# Mutating a minibinder against a bacterial DUF402 protein

The target, a bacterial DUF402 domain-containing protein: MATPDRITEIKTSLAKPGHTQSFACDVALRSEECIVVYYRMTRDYNLHGIPLQAGNLTVGYFWFDRPYNLYHWIERDGTTSAWYFNIGDVTSFDGSTLEWHDLAVDILATPSGRIDILDEDELPADLDPALRSRIMQARDVVLGALAELTSDADITSAHLLETVPASPPVA

The starting design, an 81-residue minibinder: MSEYRRVVERRKLFGGYSVLKIPVPELGIKLAGVTTESDGDRYRVYLFVNGRNVPKASNATLEELEKLYEEVIKEYLRRRR

Modelled complex:
Amino acid sequence: MATPDRITEIKTSLAKPGHTQSFACDVALRSEECIVVYYRMTRDYNLHGIPLQAGNLTVGYFWFDRPYNLYHWIERDGTTSAWYFNIGDVTSFDGSTLEWHDLAVDILATPSGRIDILDEDELPADLDPALRSRIMQARDVVLGALAELTSDADITSAHLLETVPASPPVA
Amino acid sequence: MSEYRRVVERRKLFGGYSVLKIPVPELGIKLAGVTTESDGDRYRVYLFVNGRNVPKASNATLEELEKLYEEVIKEYLRRRR
Repeated sequence: MATPDRITEIKTSLAKPGHTQSFACDVALRSEECIVVYYRMTRDYNLHGIPLQAGNLTVGYFWFDRPYNLYHWIERDGTTSAWYFNIGDVTSFDGSTLEWHDLAVDILATPSGRIDILDEDELPADLDPALRSRIMQARDVVLGALAELTSDADITSAHLLETVPASPPVA
Repeated sequence: MSEYRRVVERRKLFGGYSVLKIPVPELGIKLAGVTTESDGDRYRVYLFVNGRNVPKASNATLEELEKLYEEVIKEYLRRRR
């Protein structure tokens, strides 16, 4: 009998010290370099002008040794809504619980060619200069590789999701 | 025909996956193949247009992928006539 492969994602944030978010996620891929998870949105949201509908999938790419992760937002019909990169670090993973620390800066890209750098001005003025430099370097890595990262995510997500249960029909 | 097709390279990603991309920038589309080590030289093939993916083949050889590429090009050129 197959047991559902799930983990708990725990997010902490530089921007909100002491605040912790927890998400139950299904696993699409376990590998040495990256864990890929997904979850189905349960309600509608509008995030930075992008309508995200209930039933859409979020595919989360968590590379263990990269200072960023990726949320690939996919509509019910397989269309990409957006690629959302969080600058941040995986801080631990024990096979069941993935902990990561959000470093505030995000990069939003869409298939229409939109590219936004989000929340950069929310970094504290007194932030440790070494940390600020590391955040900015990570941002630049994502921007410089954006076309390749988004293209790879499209292809990988399309393949991995072939084994994911279809969205329930809309009534 | 060959003027629109170029197999750039088979590139490794992670988790044993490799990808091969055949971009068609003139038409705003790309055709991509995904394979694993256990799949050998066989590809699961997807067409990407405006952010939407369309599965095209589940077990294509490189030759079959190239033929699919030519068919996709002809179809898109016909639609723009």

The site centered on a target helix running from Glu148 to Glu162, whose acidic side chains surround Ile155 and His159. Beside it lay a largely hydrophobic patch formed by the target's Leu29, Cys34, Val36, Tyr61 and Trp63, and a loop spanning Asp77 to Thr80. The binder faced these features with its β-strands.

All the structures and effects described here were computed, with predicted complexes judged at their interface, and none was measured. Every mutation was in the binder, and each mutant was compared with the baseline, the best design up to that point.

## Arg11Asn + Val34Ala

Arg11, on the binder's first strand, formed salt bridges with the target's Glu148 and Asp152. Val34, on the third, rested against target Ile155 and His159.

Predicted affinity decreased. Asn11 only grazed target Thr156, Ala34 kept His159 but lost Ile155, and the binder shifted. The loss of charge pairing and of hydrophobic bulk could both have contributed.

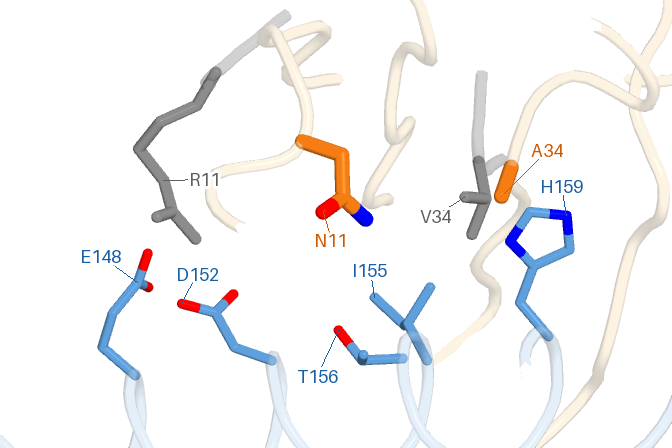
Arg11Asn and Val34Ala near target Glu148, Asp152, Ile155 and His159, with old side chains in gray, new ones in orange and target residues in blue. Each close-up shows one of several predicted models, with close polar atoms joined by dashes; the discussion ignores those that don't recur across predictions.

## Gly15Phe + Tyr46His + Phe48Met

The backbone of Gly15, in a loop, hydrogen-bonded to target Glu33. On the fourth strand, Tyr46 lay against target Ala158, His159 and Glu162, hydrogen-bonding to the last, while Phe48 covered Asp154 and Ile155.

The modelled interaction got much weaker, and no reliable binding mode emerged. Replacing both large rings may have stripped cover from the helix, or the loop may have needed glycine's flexibility.

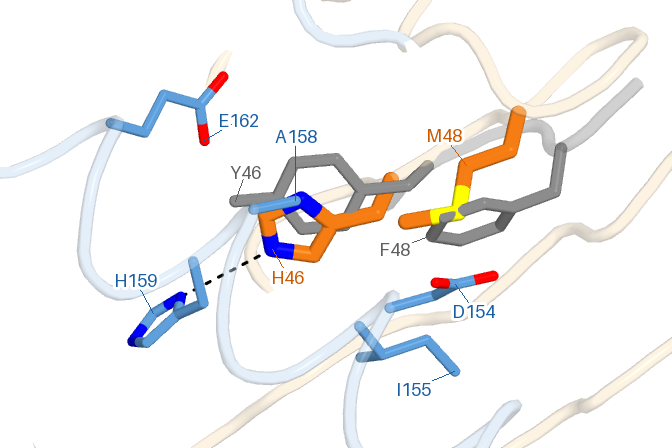
Tyr46His and Phe48Met beside target Asp154, Ile155, Ala158, His159 and Glu162.

## Phe14Ile + Arg52Ile

Phe14, on the first strand, sat in the target's hydrophobic patch among Leu29, Glu33, Cys34, Val36, Tyr61 and Thr156. Arg52, on the fifth, brushed the target's Asp77–Thr79 stretch.

This mutant was predicted to bind more weakly. Ile14 still occupied the patch and reached target Trp63, but Ile52 only skimmed Thr79. The binder also lost Gly15's hydrogen bond and Tyr17's contact with target Leu29. Either mutation could have been responsible.

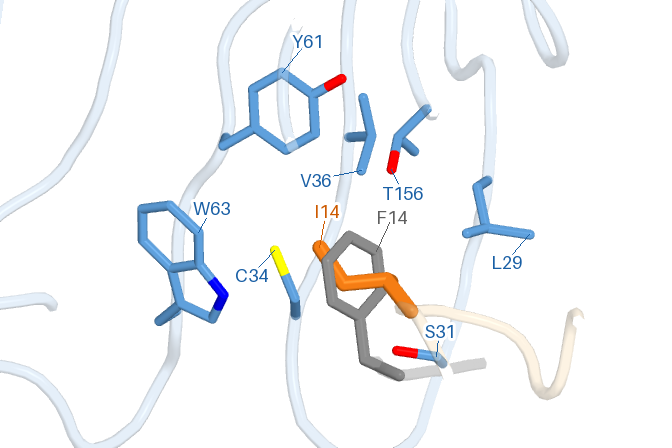
Phe14Ile among target Leu29, Cys34, Val36, Tyr61 and Trp63.

## Arg11Met + Tyr17Leu + Arg44Asn

Arg11 paired with target Glu148 and Asp152, and Arg44, on the fourth strand, with Glu162. Tyr17, on the second, touched target Leu29, His159 and Leu160.

The predicted effect was strongly negative, leaving the binder's placement uncertain. Removing positive charge at both ends of an acidic helix was a plausible cause, though the three mutations could not be separated.

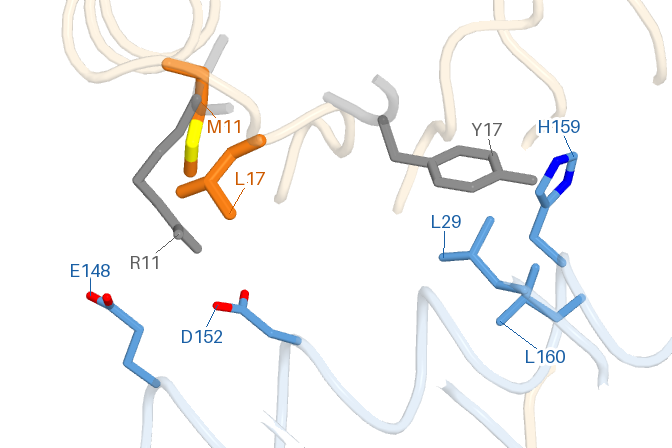
Arg11Met and Tyr17Leu, overlaid on the earlier design's pose, near target Leu29, Glu148, Asp152 and His159.

## Arg11Lys + Arg44Phe

Here the same two arginines changed: Arg11, the partner of target Glu148 and Asp152, and Arg44, the partner of Glu162.

Predicted affinity was essentially unchanged, and the baseline stayed. Lys11 preserved the salt bridges. Phe44 gave up Glu162 and leaned on target His159, while Tyr46 lost its hydrogen bond. This suggested that lysine could supply the charge at position 11, and that the salt bridge at 44 was replaceable.

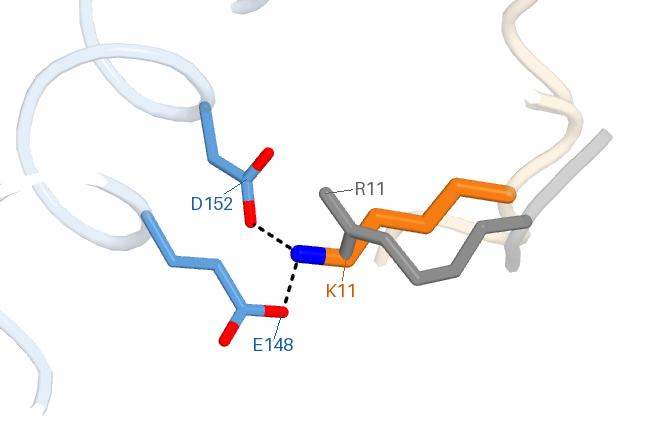
Arg11Lys facing target Glu148 and Asp152.

## Leu13Pro + Phe14Leu

On the first strand, Leu13 lay against target Asp152, and its neighbor Phe14 filled the patch around Leu29 and Tyr61.

The pair was computed to be highly unfavorable, with no trustworthy complex. Proline lacks a backbone NH and fits poorly in most strands, so it was the likelier culprit, although Leu14 was not tested alone.

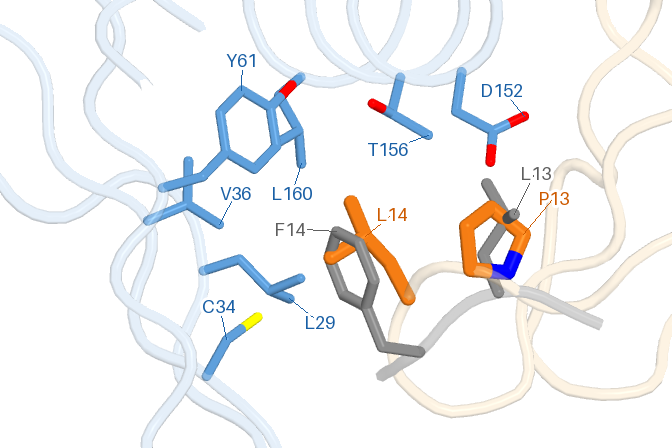
Leu13Pro and Phe14Leu near target Leu29, Val36, Tyr61 and Asp152.

## Tyr17Leu + Lys21Ile

Both positions belonged to the second strand. Tyr17 contacted target Leu29, His159 and Leu160. Lys21 hydrogen-bonded to target Ser151, formed a salt bridge with Asp152 and touched Ile155.

Predicted affinity increased, and this mutant became the baseline. Leu17 made only light contact with the target, and Ile21 kept just Ile155, so the contacts did not explain the gain. Isoleucine's preference for strands may have helped. Leu17's presence here also pointed to the arginine replacements as the trouble in its earlier combination.

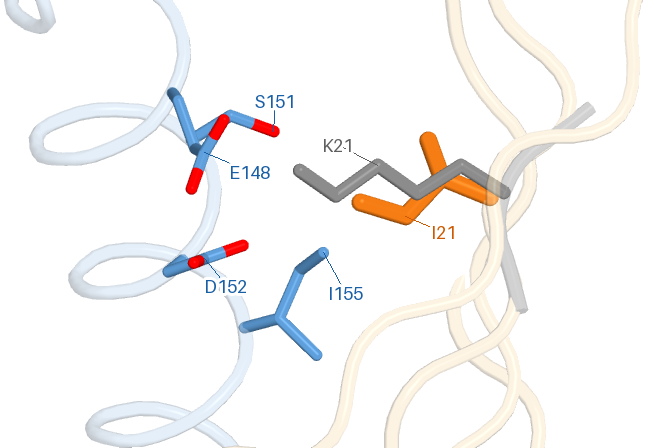
Lys21Ile beside target Ser151, Asp152 and Ile155.

## Phe48Met + Asn53Lys

Phe48 covered target Asp154 and Ile155, and Asn53, on the fifth strand, now rested on Ala158.

The mutant was predicted to bind much more weakly. Met48 kept the same partners, and Lys53 reached the target's Asp154 and Gly78 backbone, but distant Phe14 lost Leu29, Glu33 and Val36. A flexible methionine may have seated the binder less well than a flat ring.

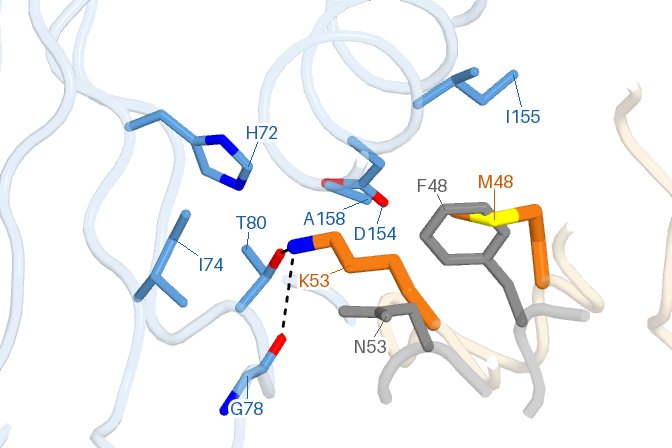
Phe48Met and Asn53Lys near target Gly78, Asp154, Ile155 and Ala158.

## Ile21Val + Phe48Val + Arg52Lys

Ile21 and Phe48 both pressed on target Ile155, with Phe48 also covering Asp154. Arg52 skirted the target's Asp77 loop.

Predicted affinity fell sharply. Val21 barely reached the helix, Val48 made no consistent contact, and binder Val19 lost Ile155. Lys52 grazed the loop much as arginine had. The shorter side chains probably left Ile155 poorly covered, even though binder Val34 regained contact with it.

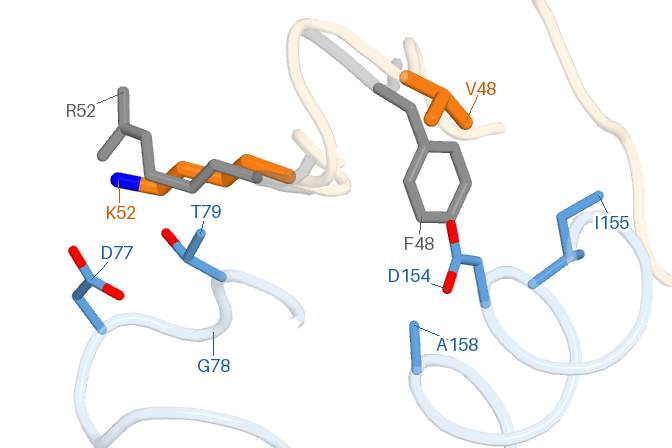
Phe48Val and Arg52Lys by target Asp77, Thr79, Asp154 and Ile155.

## Lys30Gln + Val34Asn

On the third strand, Lys30 hydrogen-bonded to target Ser151, and Val34 touched His159.

The modelled interaction became far weaker, with no dependable placement. Asparagine put a polar group at a packing position and suits strands less well than valine. Losing a lysine near the acidic helix may have added to the cost.

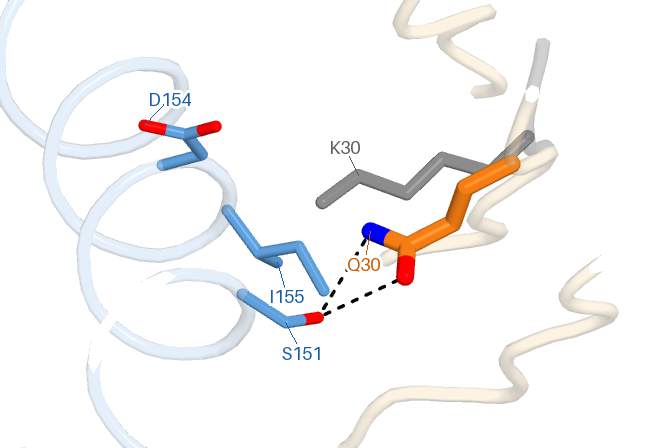
Lys30Gln near target Ser151, Asp154 and Ile155.

## Arg11Asn + Arg52Trp

Arg11 held its salt bridges to target Glu148 and Asp152, while Arg52 lightly touched Asp77, Gly78 and Thr79.

The predicted effect was large and negative. Trp52 settled against target Asp77 and Thr79, but Asn11 had no stable partner and Gly15 lost its hydrogen bond. Extra packing on the loop apparently could not offset the removal of two positive charges.

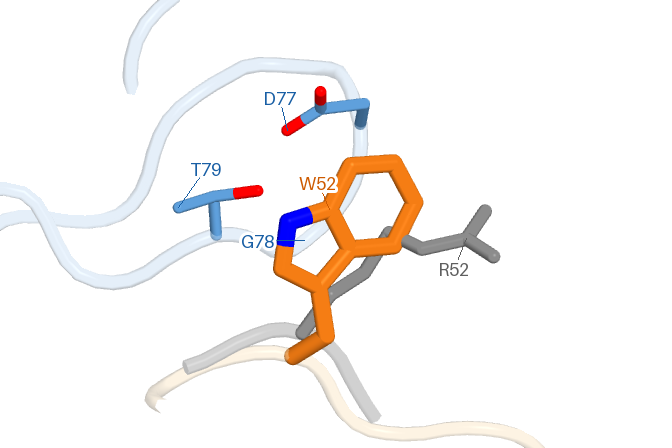
Arg52Trp against target Asp77, Gly78 and Thr79.

## Phe48Tyr + Arg52Phe

Phe48 lay over target Asp154 and Ile155, and Arg52 sat at the edge of the target's Asp77 loop.

These mutations were computed to be very unfavorable. Tyr48 retained its helix contacts and Phe52 just brushed the loop, but the backbone hydrogen bond between binder Gly51 and target Thr80 disappeared. The added hydroxyl may have been hard to accommodate, or the arginine may have mattered more than its light contacts implied.

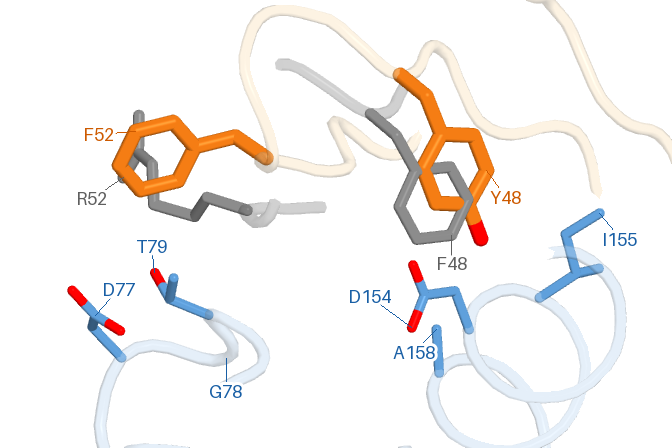
Phe48Tyr and Arg52Phe near target Asp77, Thr79, Asp154 and Ile155.

## Phe14Arg + Gly15Ala + Tyr46Lys

Phe14 nestled among target Leu29, Cys34, Val36, Tyr61 and Trp63. Gly15 hydrogen-bonded to target Glu33, and Tyr46 spanned Ala158, His159 and Glu162.

Predicted affinity dropped steeply, and the complex could not be modelled with confidence. Burying arginine in a hydrophobic patch was probably costly, and the loop glycine and the ring at 46 were lost as well.

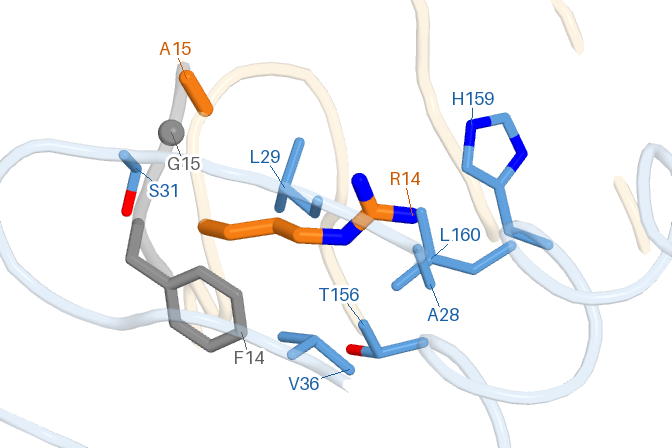
Phe14Arg and Gly15Ala, overlaid on the earlier design's pose, near target Leu29, Ser31, Val36 and Thr156.

## Leu13Ile + Arg52Asn

Leu13 contacted target Asp152, and Arg52 grazed Asp77 through Thr79.

The modelled interaction got weaker. Ile13 added target Thr156 and Asn52 hydrogen-bonded to Thr79, although binder Asn53 lost Ala158. The new contacts did not account for the decline, but arginine's charge near Asp77 may have been missed.

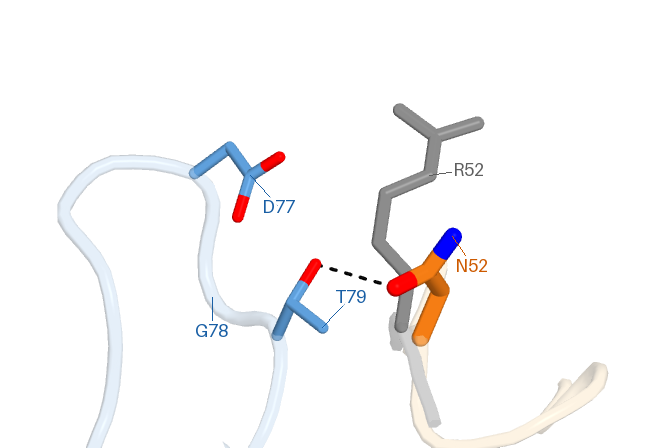
Arg52Asn beside target Asp77, Gly78 and Thr79.

## Arg44Ala + Asn53Ala + Pro55Leu

Arg44 touched target His159 and formed a salt bridge with Glu162. Asn53 rested on target Ala158, while Pro55, also on the fifth strand, had no lasting target contact.

This mutant was predicted to bind more tightly and became the baseline. Ala44, Ala53 and Leu55 only brushed the helix. Tyr46 switched its hydrogen bond from target Glu162 to His159, and Gly51 lost its bond to Thr80. The contacts offered no clear explanation, though replacing a strand proline may have steadied the binder.

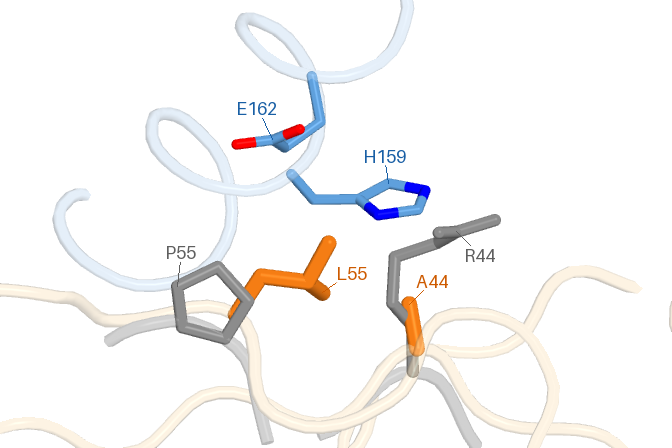
Arg44Ala and Pro55Leu near target His159 and Glu162.

## Phe14Ile + Val54Leu

Phe14 contacted target Leu29, Glu33, Cys34, Val36 and Tyr61. Val54, on the fifth strand, had no regular partner on the target.

The predicted effect was positive, and both mutations entered the baseline. Ile14 traded Val36 for Thr156, while Leu54 stayed clear of the target. Gly15's hydrogen bond went, but binder Leu13 and Val19 gained target Ile155, and Leu17 gained His159, suggesting a closer fit to the helix. Phe14Ile had fared worse alongside Arg52Ile, so the partner mutation or the intervening changes probably made the difference.

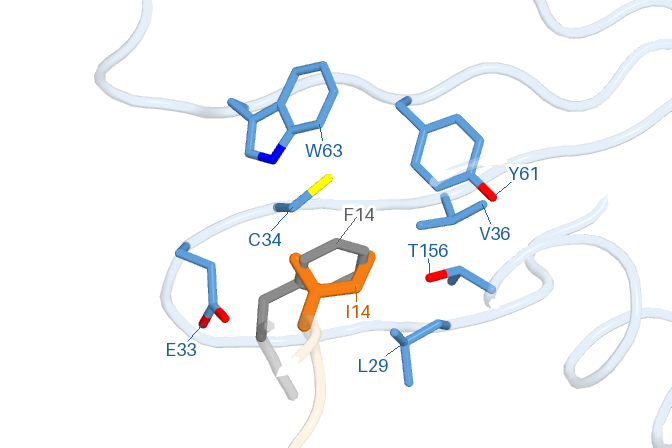
Phe14Ile among target Leu29, Glu33, Cys34, Tyr61 and Thr156.

## Arg11Ser + Val19Ile + Tyr46Phe

Arg11 now paired with target Asp152 alone, and Val19, on the second strand, touched Ile155. Tyr46 lay along target Ala158, His159 and Glu162, hydrogen-bonding to His159.

Predicted affinity decreased greatly, and no convincing binding mode remained. Serine could not supply the salt bridge, phenylalanine lacked the hydroxyl, and isoleucine may have crowded the helix. Their shares could not be told apart.

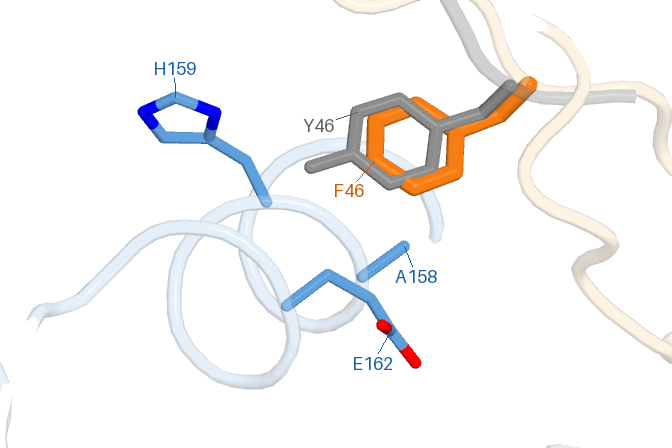
Tyr46Phe beside target Ala158, His159 and Glu162.

## The final design

The best design carried Phe14Ile + Tyr17Leu + Lys21Ile + Arg44Ala + Asn53Ala + Val54Leu + Pro55Leu. It was predicted to bind far more tightly than the start, with a confidently modelled interface. In that structure, binder Gly51, Arg52 and Ala53 hydrogen-bonded to the target's backbone at Thr80, Asp77 and Gly78, respectively.

Its sequence: MSEYRRVVERRKLIGGLSVLIIPVPELGIKLAGVTTESDGDRYAVYLFVNGRALLKASNATLEELEKLYEEVIKEYLRRRR

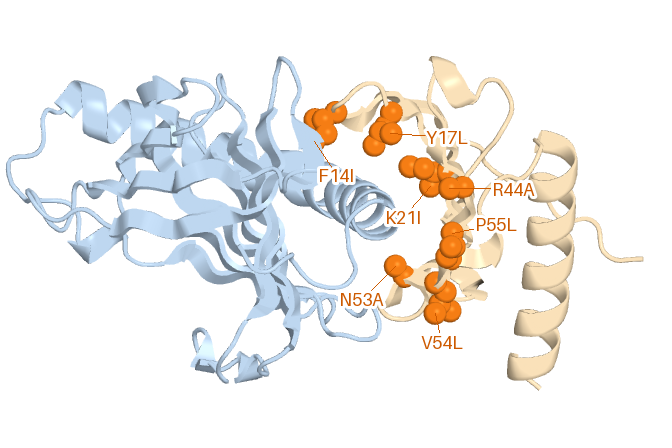
The final complex, with the target in pale blue, the binder in pale orange and the side chains that differ from the start as orange spheres.

## What this target wants from a binder

The predictions favored hydrophobic cover over the target helix. Binder Leu13, Val19, Ile21, Ala32 and Phe48 surrounded target Ile155, while Leu17, Val34 and Tyr46 met His159. The target's Leu29 and Tyr61 patch suited a hydrophobic residue at binder position 14, either phenylalanine or, in the final setting, isoleucine.

Positive charge was favored selectively: arginine or lysine at binder position 11, facing target Asp152, and arginine at 52, beside the Asp77 loop. Lys30 supplied a hydrogen bond to target Ser151, whereas the salt bridges from binder positions 21 and 44 were dispensable.

The predictions argued against a neutral residue at 11, proline at 13, a charge at 14, and smaller or polar side chains at 34. Every mutant that replaced Gly15, Tyr46, Phe48 or Arg52 was also predicted to bind more weakly. Since mutations always came in groups, these recurring patterns are firmer guides than any single result.